Biochemist: The target is a glutaredoxin from Bacillota: MKKITAFYLTGCPYCANAKKALKDLIAENPEYGKVEIDWIEETQHPDLVAGHQYYYDPSMFDGFHKLYEAQPGESFEETKANVRRVLDYALKY

The starting nanobody, numbered sequentially along its chain, is: QVQLQESGGGLVQPGGSLRLSCAASGTISEIYYMGWYRQAPGKERELVASIYYDGTTNYAESVEGRFTISRDNVKNTLYLQMNSLKPEDTAMYYCRDGHYRSWGQGTQVTVSS

How does it sit?

Structural biologist: All structures and binding outcomes here are computed, not measured. In CDR1, Y32 meets target Y14, Y56 and P72, and Y33 meets target L9. In CDR2, Y52 covers target C12 and P13, Y53 touches target P72, and N58 target G11. In CDR3, R96 forms a salt bridge with target E42, H99 meets target Y55, and R101 hydrogen-bonds to the backbone of target Y54. Framework Y37, L47 and W103 rest against target T10 or T43.

Biochemist: What does E30G/Y32F/Y52A/N58I do?

Structural biologist: It is a much poorer predicted binder, with no reliable pose. Alanine removes the ring covering target C12 and P13, a plausible cost, but the other edits could contribute.

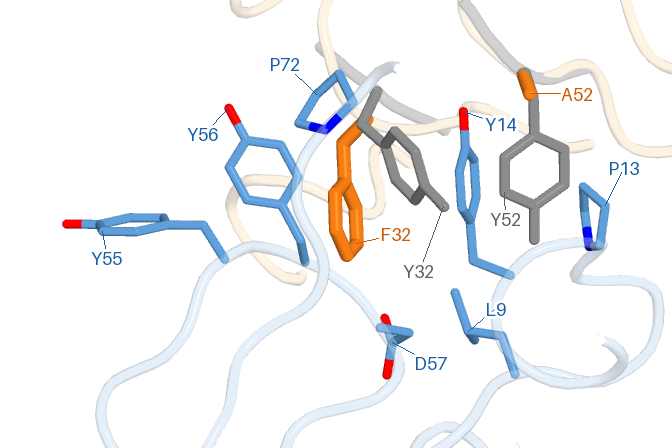
Y32F and Y52A laid onto the earlier pose near target P13, Y14 and Y56, with old side chains gray, new ones orange and target residues blue. Throughout, dashed lines are the polar contacts of just the one model drawn; the text follows the consensus of the predictions, so the two can differ.

Biochemist: And E30V/Y53V/R101F?

Structural biologist: This too is a much poorer predicted binder, and its placement is uncertain. Binder E30 had no steady contact, but valine shortens the reach toward target P72, and phenylalanine cannot make arginine's hydrogen bond to target Y54. Their effects can't be separated.

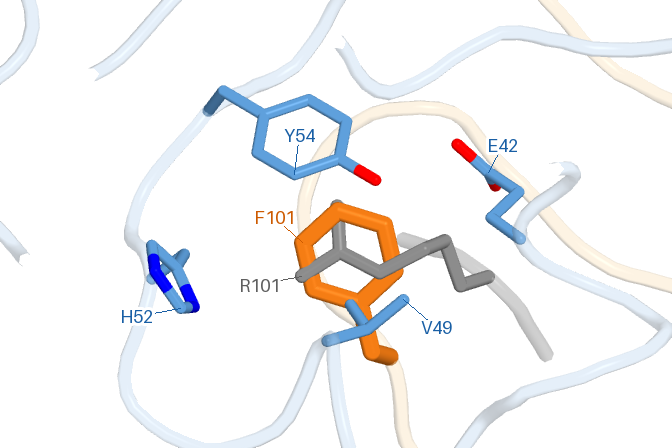
R101F near target E42, V49 and Y54.

Biochemist: What about N58Y?

Structural biologist: That gives a better predicted binder and becomes the working design. Asparagine touched only target G11, while tyrosine also reaches T10. Glycine leaves the backbone exposed, which probably suits a flat ring.

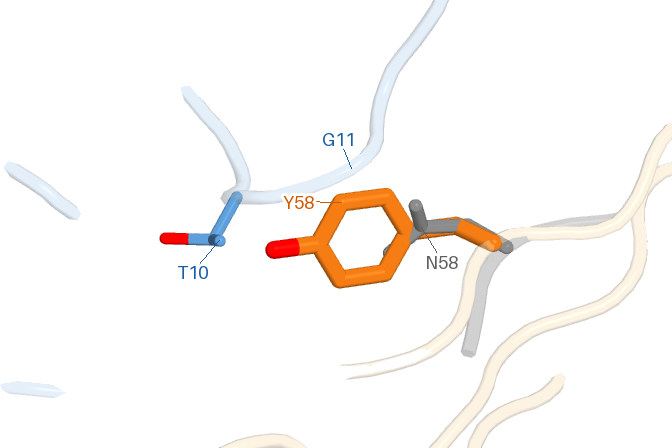
N58Y beside target T10 and G11.

Biochemist: How does Y58V/G98N/Y100S/R101H compare?

Structural biologist: It is a better predicted binder, so all four edits carry forward. N98 reaches target L9, where glycine only grazed target Y55. H101 stays against target Y54 but gives up arginine's hydrogen bond and its contact with target E42. V58 loses target T10, and position 100 has no steady contact either way. Elsewhere, binder Y33 and H99 replace Y32 against target Y56, and Y33 hydrogen-bonds to target D57. The gain belongs to the set as a whole.

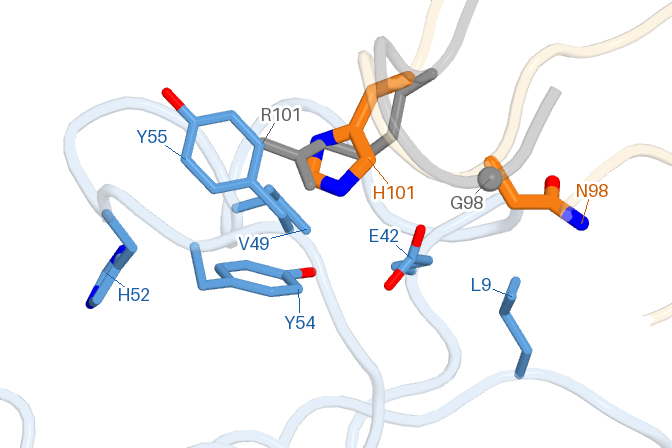
R101H and G98N near target L9, Y54 and Y55.

Biochemist: What happens with Y52R?

Structural biologist: The variant is a much poorer predicted binder, without a dependable pose. Tyrosine lay over target C12 and P13, and a flexible, charged arginine presumably makes a poor cover for that largely nonpolar patch.

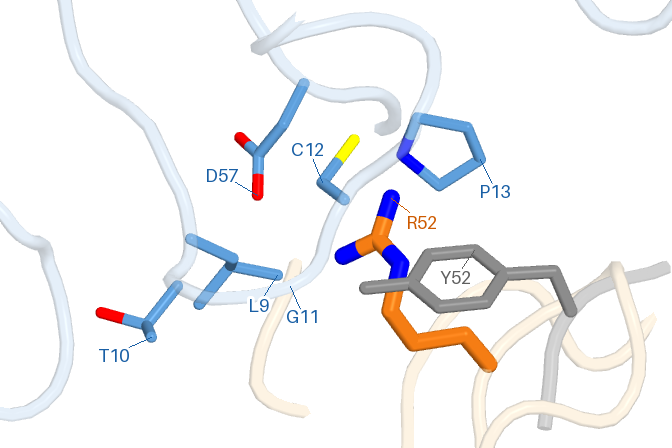
Y52R near target G11, C12 and P13.

Biochemist: And Y52V/R96H/N98V/H99F?

Structural biologist: A much poorer predicted binder results, with no clear docking. The ring over target P13 goes, as does the arginine paired with target E42. The residues meeting target L9, Y55 and Y56 change too, so the cause is unresolved.

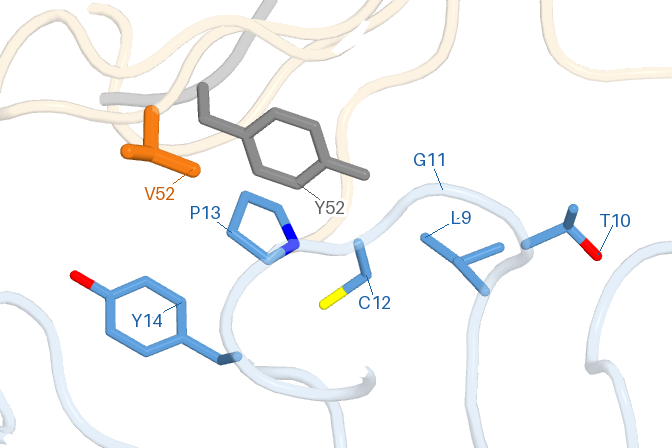
Y52V near target C12, P13 and Y14.

Biochemist: What does H101I do?

Structural biologist: It makes a much poorer predicted binder that can't be placed reliably. Histidine lay against target Y54, and branched isoleucine may be a poor substitute for a flat, polar group there.

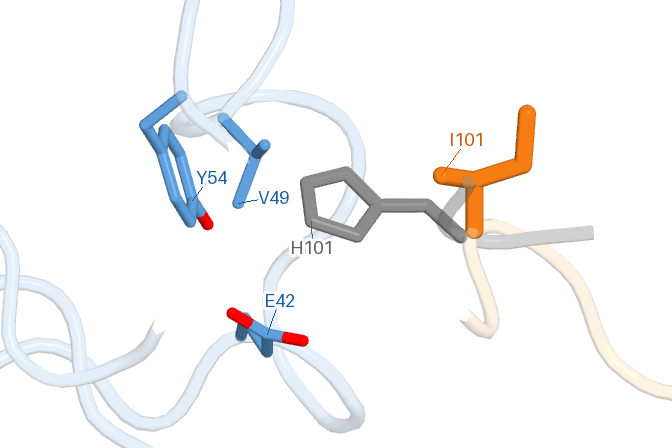
H101I near target E42, V49 and Y54.

Biochemist: And H101S?

Structural biologist: Again the variant is a much poorer predicted binder with an uncertain pose. Serine is polar but probably too short to cover target Y54.

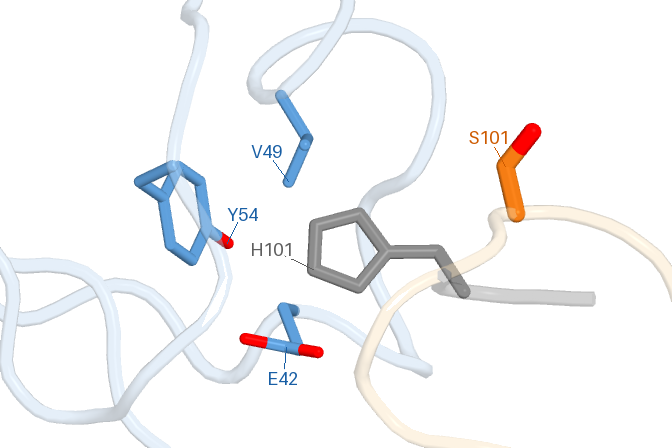
H101S laid onto the earlier pose near target E42, V49 and Y54.

Biochemist: How about E30G/Y52K/H101R?

Structural biologist: It is a much poorer predicted binder, and no pose is convincing. Lysine puts a charge over target C12 and P13, echoing Y52R, though the other edits may share the cost.

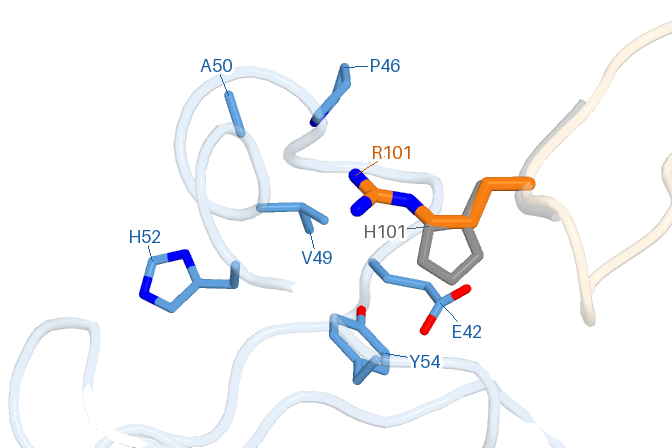
H101R laid onto the earlier pose near target E42, V49 and Y54.

Biochemist: What comes of Y33F/Y52R/Y53W/R96L?

Structural biologist: A much poorer predicted binder, with no settled position. It includes Y52R, already damaging alone. It also removes the groups that bonded to target D57 and E42, and enlarges the ring beside target Y14 and P72.

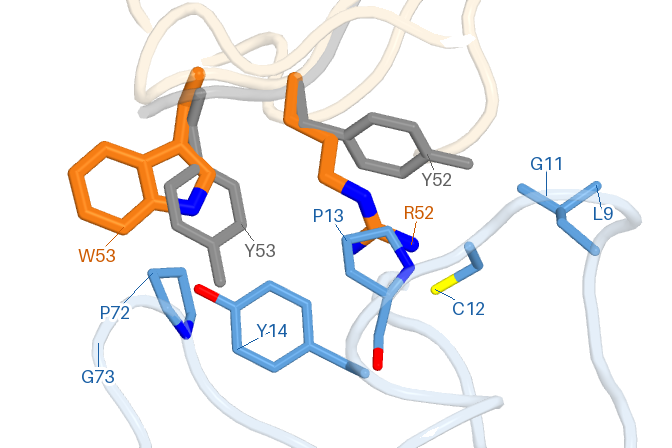
Y52R and Y53W laid onto the earlier pose near target P13, Y14 and P72.

Biochemist: And Y53H by itself?

Structural biologist: That is a poorer predicted binder. Histidine touches target Y14 and P72 just as tyrosine did, so the contacts don't explain it. Perhaps a smaller, more polar ring covers them less well.

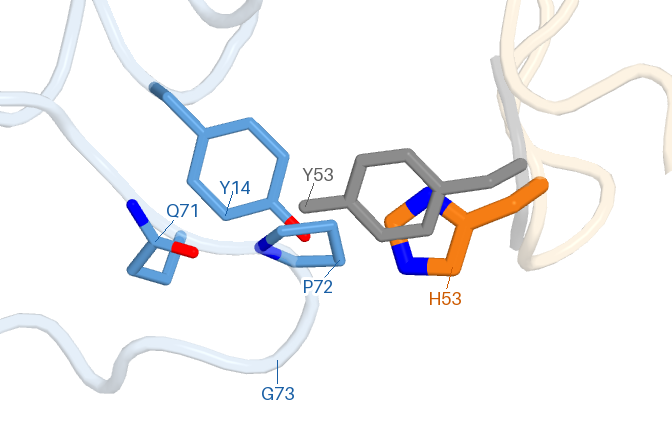
Y53H beside target Y14 and P72.

Biochemist: What about Y33N/Y52F/V58Y?

Structural biologist: This one is a better predicted binder and becomes the working design. F52 keeps target C12 and P13 and adds G11, Y58 regains target T10, and binder T56 now meets target P13. N33 loses tyrosine's contacts with target L9, Y56 and D57. Fuller coverage of target T10 through P13 may outweigh that loss, though no edit is isolated.

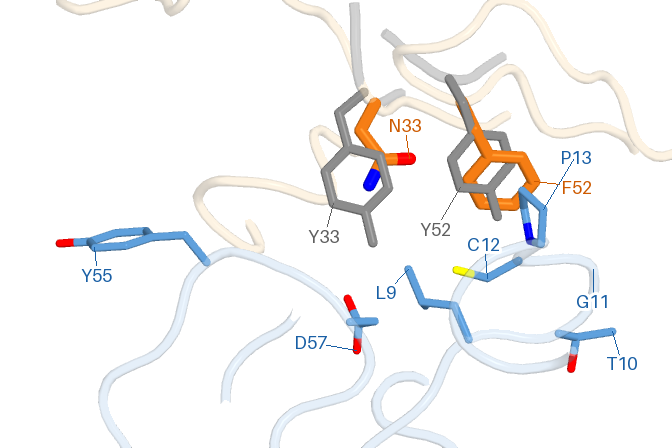
Y52F and Y33N near target L9, G11, C12, P13 and D57.

Biochemist: How does Y58L/R96T/N98F/H101K fare?

Structural biologist: It is a much poorer predicted binder, lacking a trustworthy pose. It removes the rings against target T10 and Y54, breaks the salt bridge to target E42, and adds bulk beside target L9. Any of these could matter.

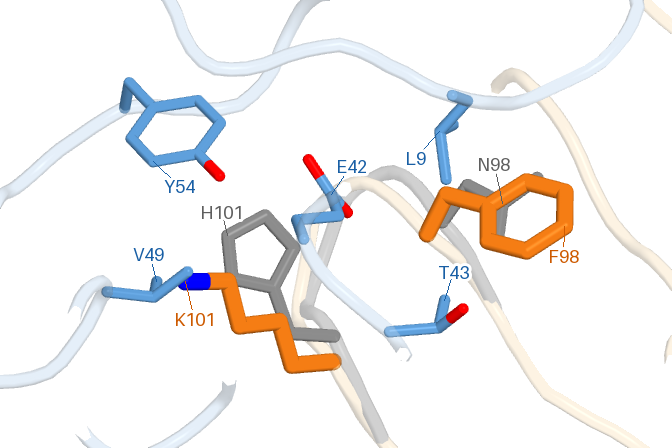
H101K and N98F laid onto the earlier pose near target L9, E42 and Y54.

Biochemist: And Y58I?

Structural biologist: The result is a poorer predicted binder. Isoleucine keeps target G11 but loses T10, which supports the value of tyrosine's reach. The earlier gain with V58 may therefore have come from its accompanying edits.

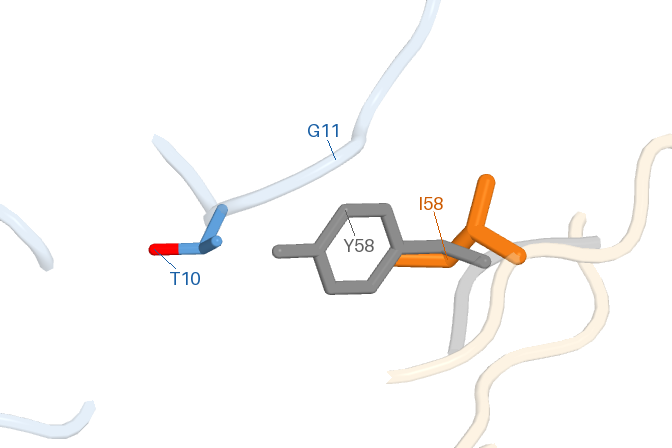
Y58I beside target T10 and G11.

Biochemist: What does F52W/Y53W/R96Y/H101Y give?

Structural biologist: A much poorer predicted binder with no credible placement. Larger rings may crowd target P13, P72 or Y54, and tyrosine cannot supply arginine's charge to target E42. These explanations remain entangled.

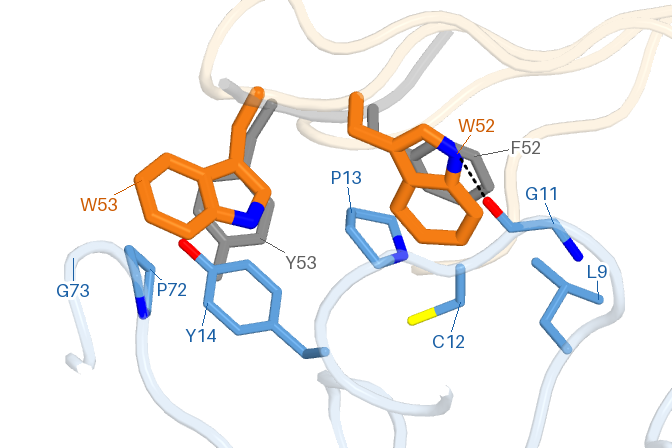
F52W and Y53W near target P13, Y14 and P72.

Biochemist: And H101R alone?

Structural biologist: It is a poorer predicted binder, although it still docks. Arginine keeps target Y54, hydrogen-bonds to its backbone, and adds target E42 and V49. Those extra contacts don't explain the decline, though confining a flexible, charged side chain may carry a cost.

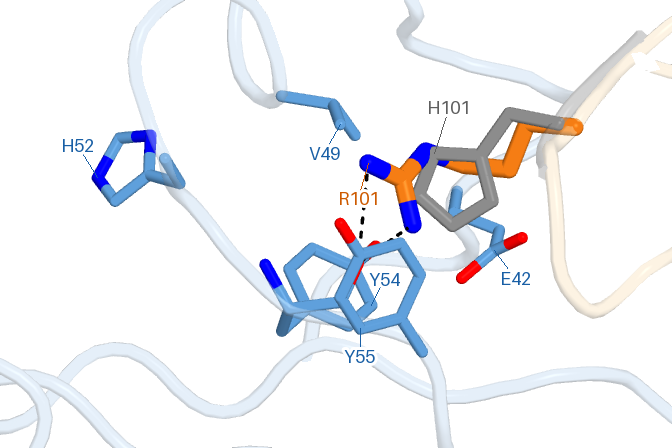
H101R near target E42, V49 and Y54.

Biochemist: Which design comes out best overall?

Structural biologist: The one carrying Y33N/Y52F/N58Y/G98N/Y100S/R101H relative to the start. It is a much better predicted binder than the starting nanobody, with a confidently modelled interface.

Its sequence is: QVQLQESGGGLVQPGGSLRLSCAASGTISEIYNMGWYRQAPGKERELVASIFYDGTTYYAESVEGRFTISRDNVKNTLYLQMNSLKPEDTAMYYCRDNHSHSWGQGTQVTVSS

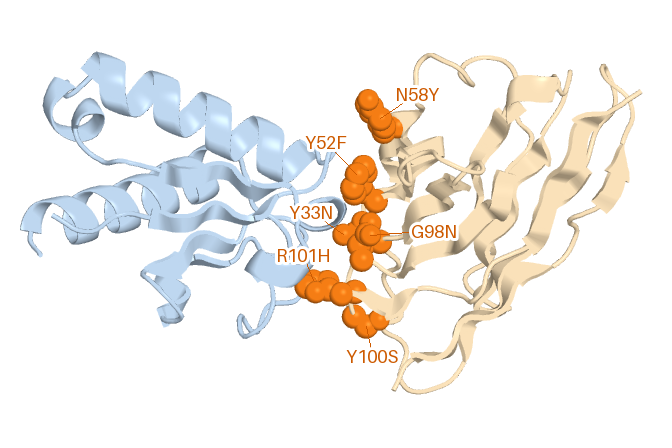
The whole final complex, with the target pale blue, the binder pale orange and side chains that differ from the start as orange spheres.

Biochemist: So what does this target want from a binder?

Structural biologist: The predictions favor aromatic cover from CDR2: phenylalanine or tyrosine at 52 over target C12 and P13, tyrosine at 58 across target T10 and G11, and tyrosine at 53 against target Y14 and P72. At 101 they favor histidine against target Y54, with arginine second.

Binder R96 pairs with target E42 in every confidently placed design, and every variant replacing it loses its pose, although it is never changed alone. N98 against target L9, H99 against target Y55 and Y56, and the framework against target T10 and T43 round out the interface, their separate contributions untested.

The predictions argue against positive charge at 52, histidine at 53, isoleucine at 58, and isoleucine or serine at 101. They also caution against choosing a side chain just because it touches more of the target.